# Redesigning a nanobody against a putative pre-16S rRNA nuclease

The target was a putative pre-16S rRNA nuclease from Bacteroidota.

Target sequence, possibly a single domain of the protein: MTGGRTIGIDFGTKRVGLAIADPLNLFSQPVGTYSPDEVVDVLKRLKADEGLALIVIGWPFEEDGSEGKATERVQNYLNRLANLFPKTRFVKHDERYTTHQARELIKAGSKPSLKKSGRGRVDTAAACIILQEYLEDAY

Starting nanobody (VHH), numbered sequentially along the chain: QVQLQESGGGLVQAGGSLRLSCKASGITFRFSVFTWYRQAPGKERELVALITRRGRTYTVDSVKGRFTISRDNVQNTVYLEMNNLKPEDTAVYYCNANDLVALENYWGQGTQVTVSS

Every structure and every effect on binding described here was computed, not measured in an experiment.

## Step 1: F34M

For the F34M variant, predicted binding improved, and it became the current lead. Neither phenylalanine nor methionine at this CDR1 position made lasting contact with the target. Over in CDR2, the binder's Tyr58 gained a contact with the target's Leu24. The flexible methionine may have let the loops settle differently, but the contacts offered no direct explanation.

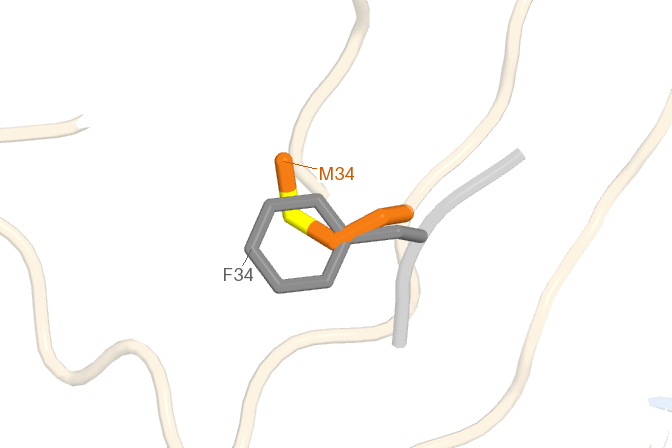
F34M, with no target residue near enough to draw; in the close-ups, the old side chain is gray, the new one orange and target residues blue. Here and below, any dashes link polar atoms that lie close in one sampled model; a bond that most other predictions lack is treated as absent in the text.

## Step 2: L100R

With L100R in place, the target was predicted to be engaged far less well than by the current lead. The binder's Leu100, in CDR3, had rested against Ile129 and Gln132 on a target helix. The arginine variant could not be placed with confidence, so its contacts were unknown. A long, charged side chain was probably a poor match for a spot partly lined by isoleucine.

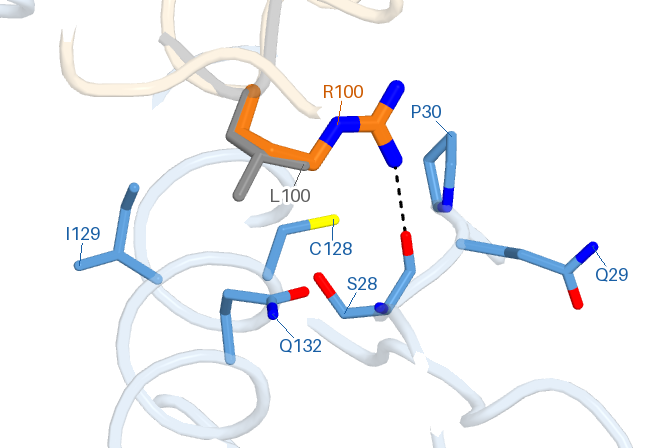
L100R beside the target's Ser28, Gln29, Pro30, Cys128, Ile129 and Gln132.

## Step 3: L100A

Following L100A, the binder was expected to bind far more weakly, and Leu100 stayed. Again no reliable complex emerged. Alanine is nonpolar like leucine, but its methyl group would struggle to reach the target's Ile129 and Gln132. Avoiding charge was apparently not enough: the position also seemed to need bulk.

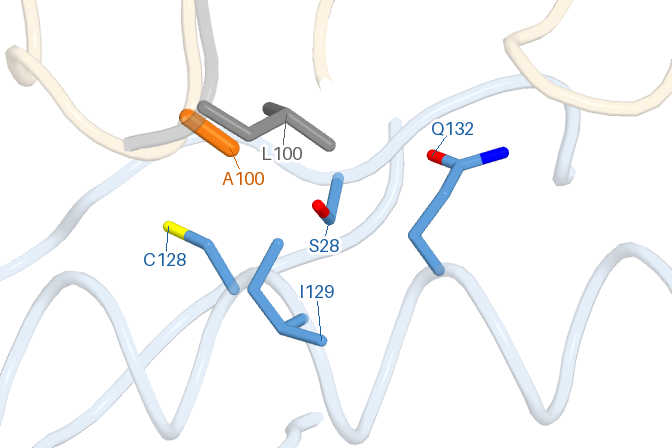
L100A beside the target's Ser28, Cys128, Ile129 and Gln132.

## Step 4: T52N

Put simply, T52N made the modelled binder stick far less tightly, and it was dropped. In CDR2, Thr52 had both touched and hydrogen-bonded to the target's Glu136. Asparagine kept the contact but lost the bond.

Elsewhere, the binder's Arg54 lost its salt bridge and hydrogen bond to target Glu133, and its Arg30 let go of target Gln101. New contacts from binder Val33 to target Gln132, and a salt bridge from binder Arg53 to target Glu136, did not compensate. Threonine's short, hydroxyl-bearing side chain may have helped position the surrounding loop.

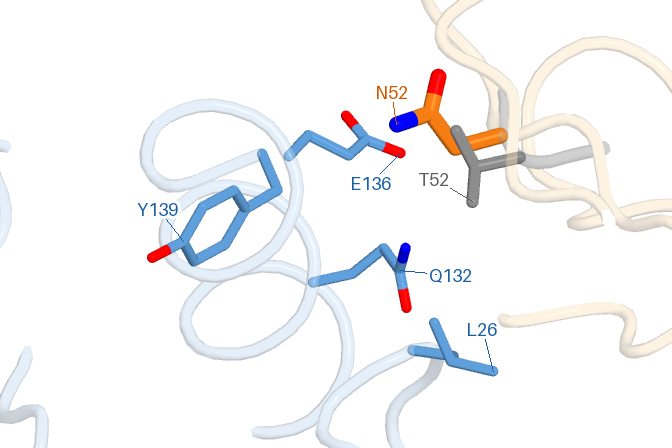
T52N beside the target's Leu26, Gln132, Glu136 and Tyr139.

## Step 5: R54N/L103W

The binder bearing R54N/L103W fell far short of the current lead in the predictions, and neither change was kept. In CDR2, Arg54 had formed salt bridges with the target's Glu133 and Asp137, bonded to the backbone of Glu133 and leaned on Glu136. In CDR3, Leu103 had nestled among the target's Pro30, Arg121, Thr124, Ala125 and Cys128.

How the variant would sit on the target was left uncertain. Asparagine removed a positive charge and tryptophan may have crowded its site, but the two effects could not be separated.

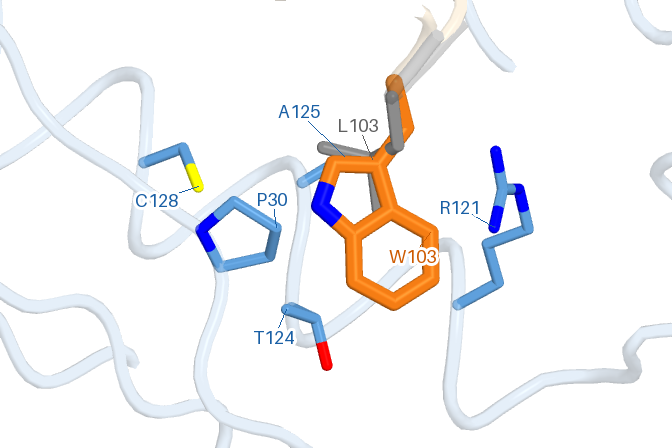
The L103W change among the target's Pro30, Arg121, Thr124, Ala125 and Cys128.

## Step 6: R54G

In terms of predicted binding, R54G was a step backward from the current lead, which stood. Glycine made a backbone hydrogen bond to the target's Glu136, but had no side chain to pair with Glu133 and Asp137. The binder's Arg53 also lost its salt bridge to target Glu133, and its Tyr58 slipped off target Leu24. This acidic stretch of helix appeared to favor a positive partner at position 54.

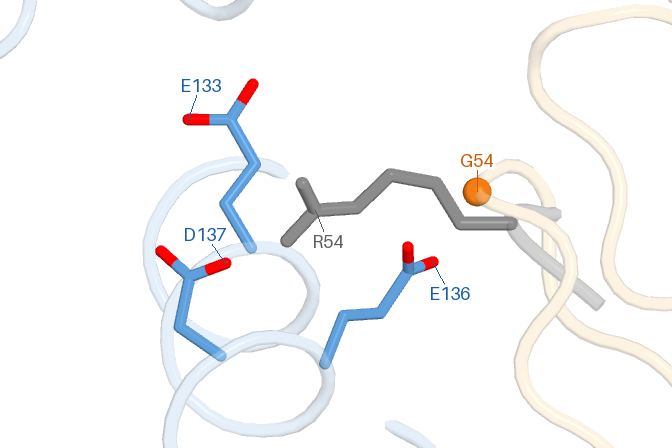
R54G beside the target's Glu133, Glu136 and Asp137.

## Step 7: F31H

For the F31H variant, computed binding deteriorated sharply, so Phe31 remained. This CDR1 ring had lain across the target's Thr98, Ala102, Leu105 and Ile129, a mostly nonpolar patch on its helices. With histidine, no trustworthy binding arrangement was found. Its smaller, more polar ring was probably a poor cover for that surface.

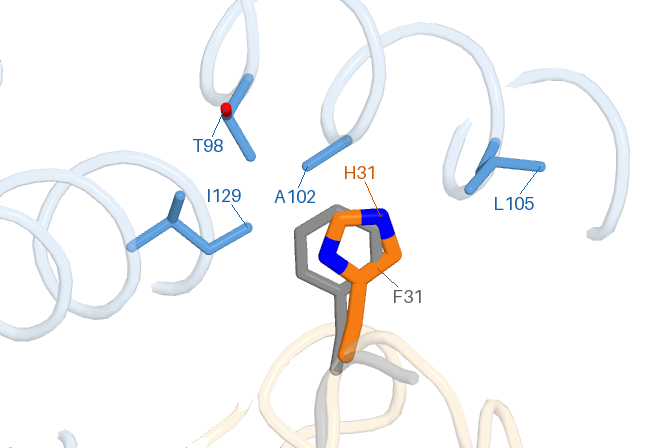
F31H beside the target's Thr98, Ala102, Leu105 and Ile129.

## Step 8: F31L

With F31L in place, modelled engagement was far worse than with the current lead, and the change was discarded. Leucine preserved the nonpolar character suited to the target's Ala102, Leu105 and Ile129, yet the binder's placement was again unresolved. Taken with histidine, this suggested that the patch needed phenylalanine's combination of size, flatness and hydrophobicity.

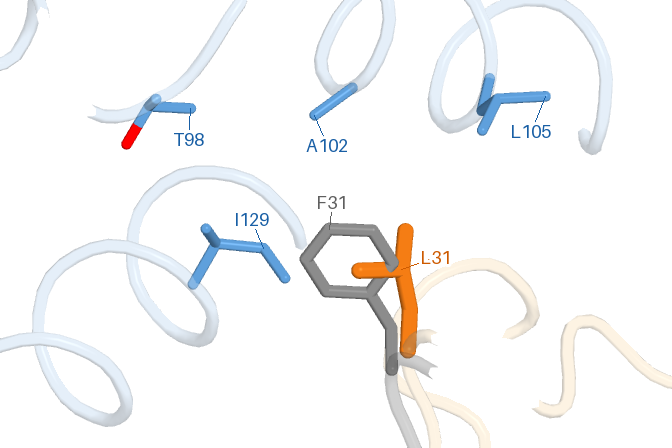
F31L beside the target's Thr98, Ala102, Leu105 and Ile129.

## Step 9: R30L/T52K

Following R30L/T52K, the binder was predicted to bind more weakly, and the current lead was unchanged. In CDR1, Arg30 had hydrogen-bonded to the target's Gln101, whereas leucine found no steady partner. In CDR2, Lys52 lay against the target's Leu26 and Glu136, but lacked threonine's hydrogen bond and formed no salt bridge despite its charge.

The binder's Val33 gained contact with target Gln132, while its Arg54 lost the bond to the backbone of target Glu133. The pattern echoed T52N, though neither change could be blamed alone.

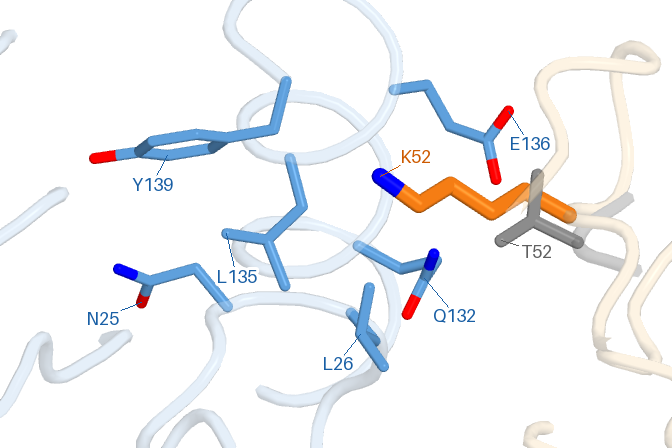
The T52K change beside the target's Asn25, Leu26, Gln132, Leu135, Glu136 and Tyr139.

## Step 10: V101I

V101I left the modelled binder sticking about as tightly as before, and it was not carried forward. In CDR3, Val101 had touched Leu105 and Ile106 on a target helix. The longer isoleucine kept those contacts and reached the target's Ala102, while the binder's Arg30 lost its hydrogen bond to target Gln101. The gain and loss may have cancelled, or both may have mattered little.

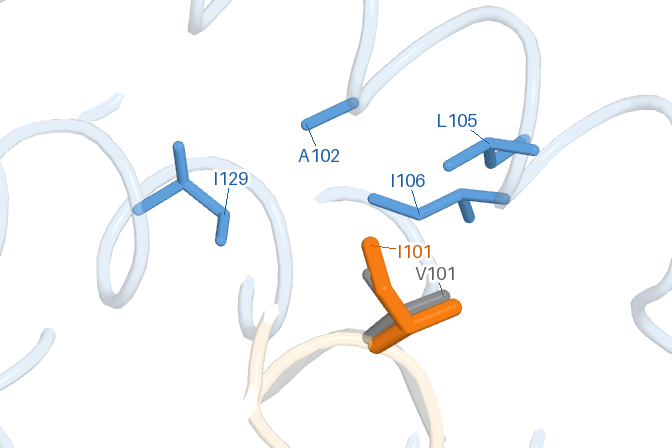
V101I beside the target's Ala102, Leu105, Ile106 and Ile129.

## Step 11: V101L

The binder bearing V101L was predicted to perform much like the current lead, so valine stayed. Leucine spread further, adding the target's Ala102 and Ile129 to Leu105 and Ile106, and the bond from binder Arg30 to target Gln101 again disappeared. The site seemed to accept several branched nonpolar side chains without rewarding extra contact.

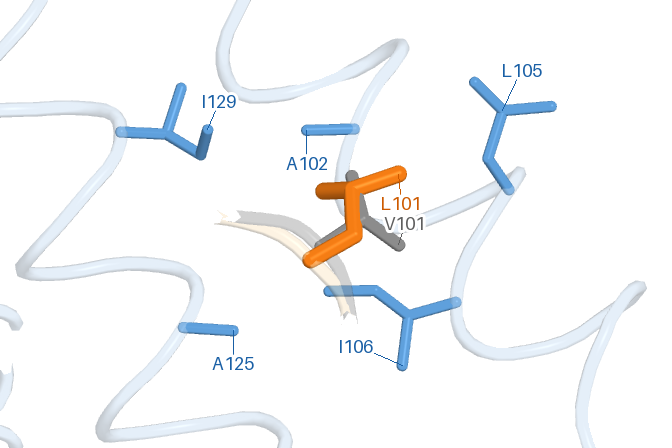
V101L beside the target's Ala102, Leu105, Ile106, Ala125 and Ile129.

## Step 12: Y58H

In terms of computed binding, Y58H was neither a clear gain nor a clear loss, and it was not adopted. The binder's Tyr58, in CDR2, had covered Leu24 and Leu26 on a target loop, while the smaller histidine touched only Leu26. The Leu24 contact therefore looked dispensable, making it a doubtful explanation for the gain from F34M.

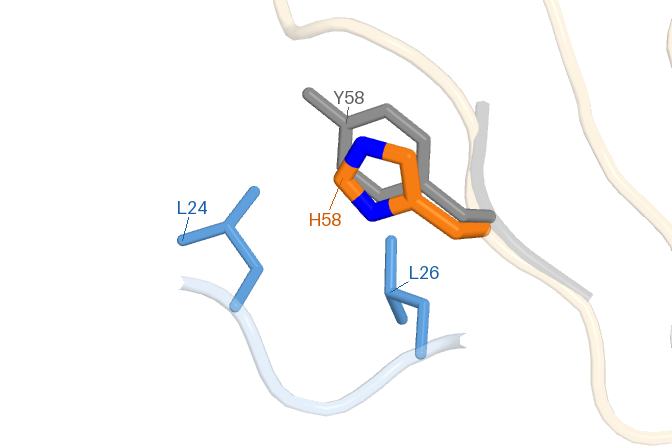
Y58H beside the target's Leu24 and Leu26.

## Step 13: R53L

For the R53L variant, predicted binding improved, making it the current lead. In CDR2, Arg53 had lain against the target's Glu133 and formed a salt bridge with it. Leucine gave that up and settled against the target's Gln132, keeping the backbone hydrogen bond to Glu136. The binder's Leu103 also gained a backbone hydrogen bond to target Arg121.

With the binder's Arg54 already pairing with target Glu133, a neighboring positive charge may have been worth less than compact nonpolar packing.

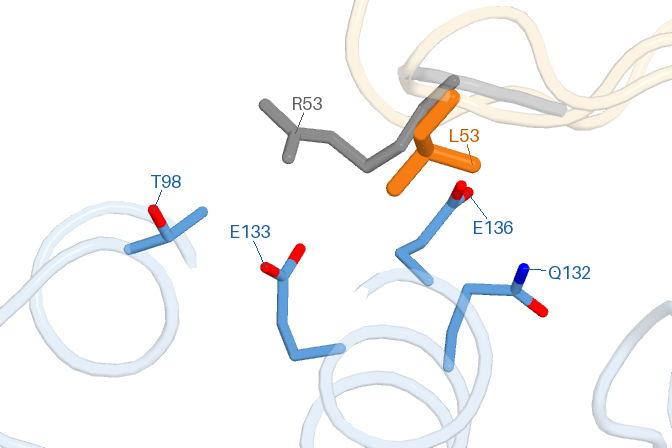
R53L beside the target's Thr98, Gln132, Glu133 and Glu136.

## Step 14: L53F/R54L

With L53F/R54L in place, the target was predicted to be engaged far less well than by the current lead, and both changes were dropped. The binder's Phe53 touched the target's Thr98 as well as Gln132. Its Leu54 still touched target Glu136 but could not form salt bridges to Glu133 and Asp137. Both positions lost their backbone bonds to Glu136.

Further away, binder Leu50 shifted from target Phe27 to Leu26, binder Phe31 picked up target Gln101, and binder Val101 lost target Leu105. Losing the arginine was a plausible cause, given R54G, but phenylalanine was not tested alone.

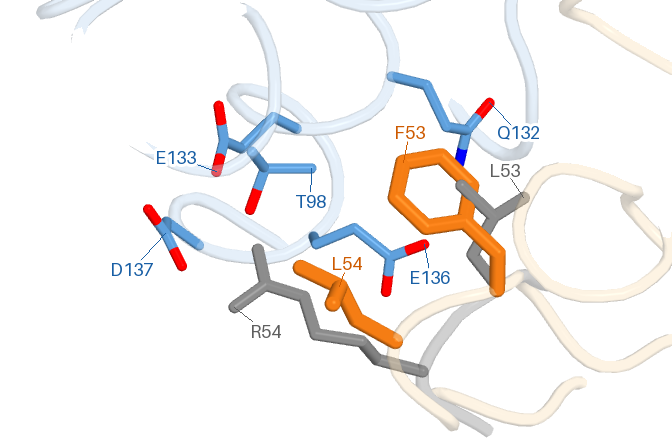
L53F/R54L beside the target's Thr98, Gln132, Glu133, Glu136 and Asp137.

## Step 15: R54Y

Following R54Y, the binder was expected to bind far more weakly, so Arg54 stayed. Tyrosine hydrogen-bonded to the target's Thr98 and Glu133 and lay against both, as well as Glu136. However, the salt bridges and the backbone bond to Glu136 were gone, as was the bond from binder Leu103 to target Arg121. Every replacement tried at position 54 had removed the charge, and neutral contacts did not appear to make up for it.

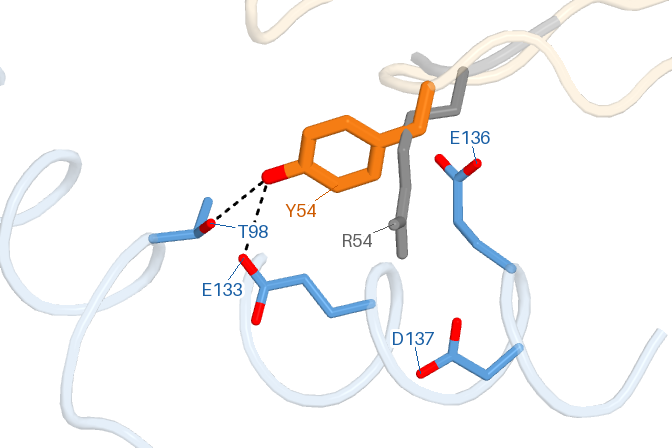
R54Y beside the target's Thr98, Glu133, Glu136 and Asp137.

## Step 16: L100V

Put simply, L100V made the modelled binder stick far less tightly, and it was set aside. Valine kept contact with the target's Ile129 and touched Cys128, but no longer reached Gln132. The binder's Leu103 also lost its backbone bond to target Arg121. Valine is shorter than leucine and branches closer to the backbone. Together with arginine and alanine, it pointed to a site demanding about both shape and nonpolar character.

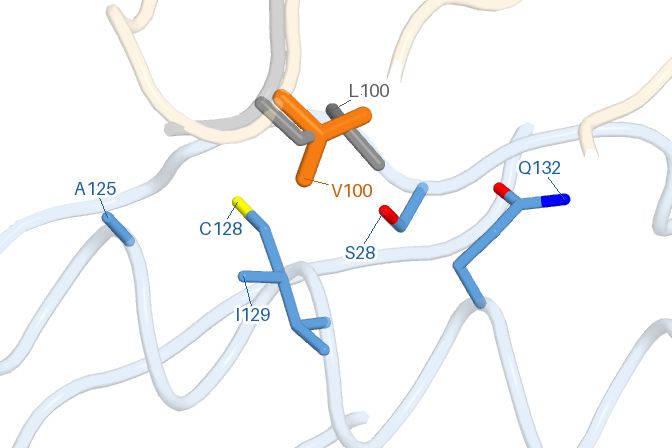
L100V beside the target's Ser28, Ala125, Cys128, Ile129 and Gln132.

## Step 17: G55S

The binder bearing G55S performed about like the current lead in the predictions, and glycine was retained. This CDR2 position had made no lasting contact, and serine only grazed the target's Glu136. The binder's Arg56 gained a hydrogen bond to the backbone of target Leu135, with no evident benefit. There seemed to be room for a small side chain but little for it to do.

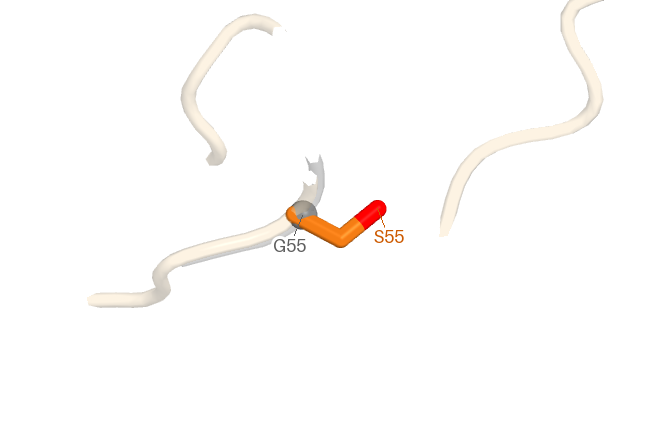
G55S, with no target residue near enough to draw.

## Step 18: V33I/N98R

In terms of predicted binding, V33I/N98R was an improvement, and it became the current lead. In CDR1, Val33 had been touching the target's Phe27; isoleucine kept that contact and also reached Gln132. In CDR3, Asn98 had only brushed the target's Ser28, whereas arginine lay against Phe27.

Arginine's long chain and flat charged tip can both sit well on an aromatic ring, so fuller coverage of the target's Phe27 may have helped. Neither change was tried alone, so the credit belonged to the pair.

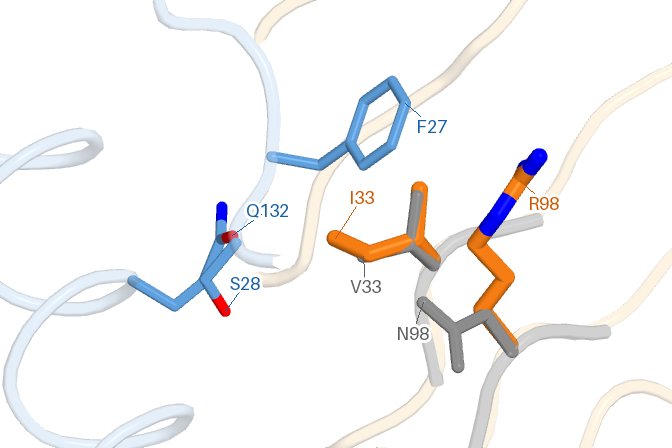
V33I/N98R beside the target's Phe27, Ser28 and Gln132.

## The best design

The best design carried V33I, F34M, R53L and N98R. Its predicted binding was far better than that of the starting nanobody, and its interface was modelled with confidence.

Final sequence: QVQLQESGGGLVQAGGSLRLSCKASGITFRFSIMTWYRQAPGKERELVALITLRGRTYTVDSVKGRFTISRDNVQNTVYLEMNNLKPEDTAVYYCNARDLVALENYWGQGTQVTVSS

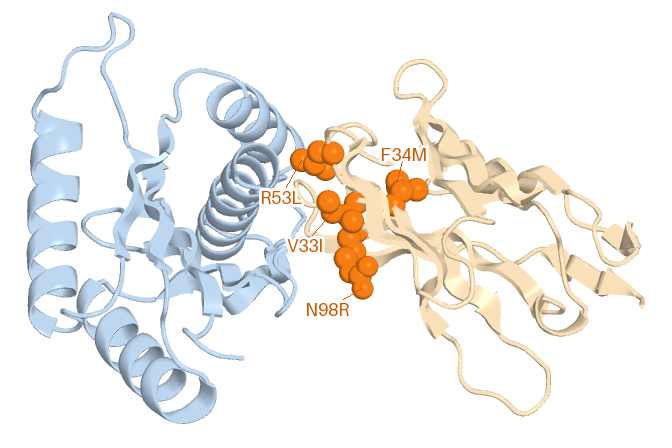
The whole final complex, with the target pale blue, the binder pale orange and the side chains that differ from the start as orange spheres.

## What this target wants from a binder

The predictions favored closely fitted nonpolar side chains on the target's helices: phenylalanine at binder position 31, over target Thr98, Ala102, Leu105 and Ile129, and leucine at binder position 100, against target Ile129 and Gln132. Binder position 101 was more forgiving, accepting valine, isoleucine or leucine.

At the target's acidic patch, they favored binder Arg54 for salt bridges to Glu133 and Asp137, and binder Thr52 for a hydrogen bond to Glu136. Between the two, leucine at position 53 did better than arginine. They also favored the binder's Ile33 and Arg98 together around target Phe27, and its Met34 for reasons that remained unclear.

The predictions argued against smaller or more polar residues at binder positions 31 and 100, losing the hydrogen bond at 52, and removing the charge at 54. Extra contacts alone were a poor guide, since those gained through changes at 55 and 101 brought no predicted benefit.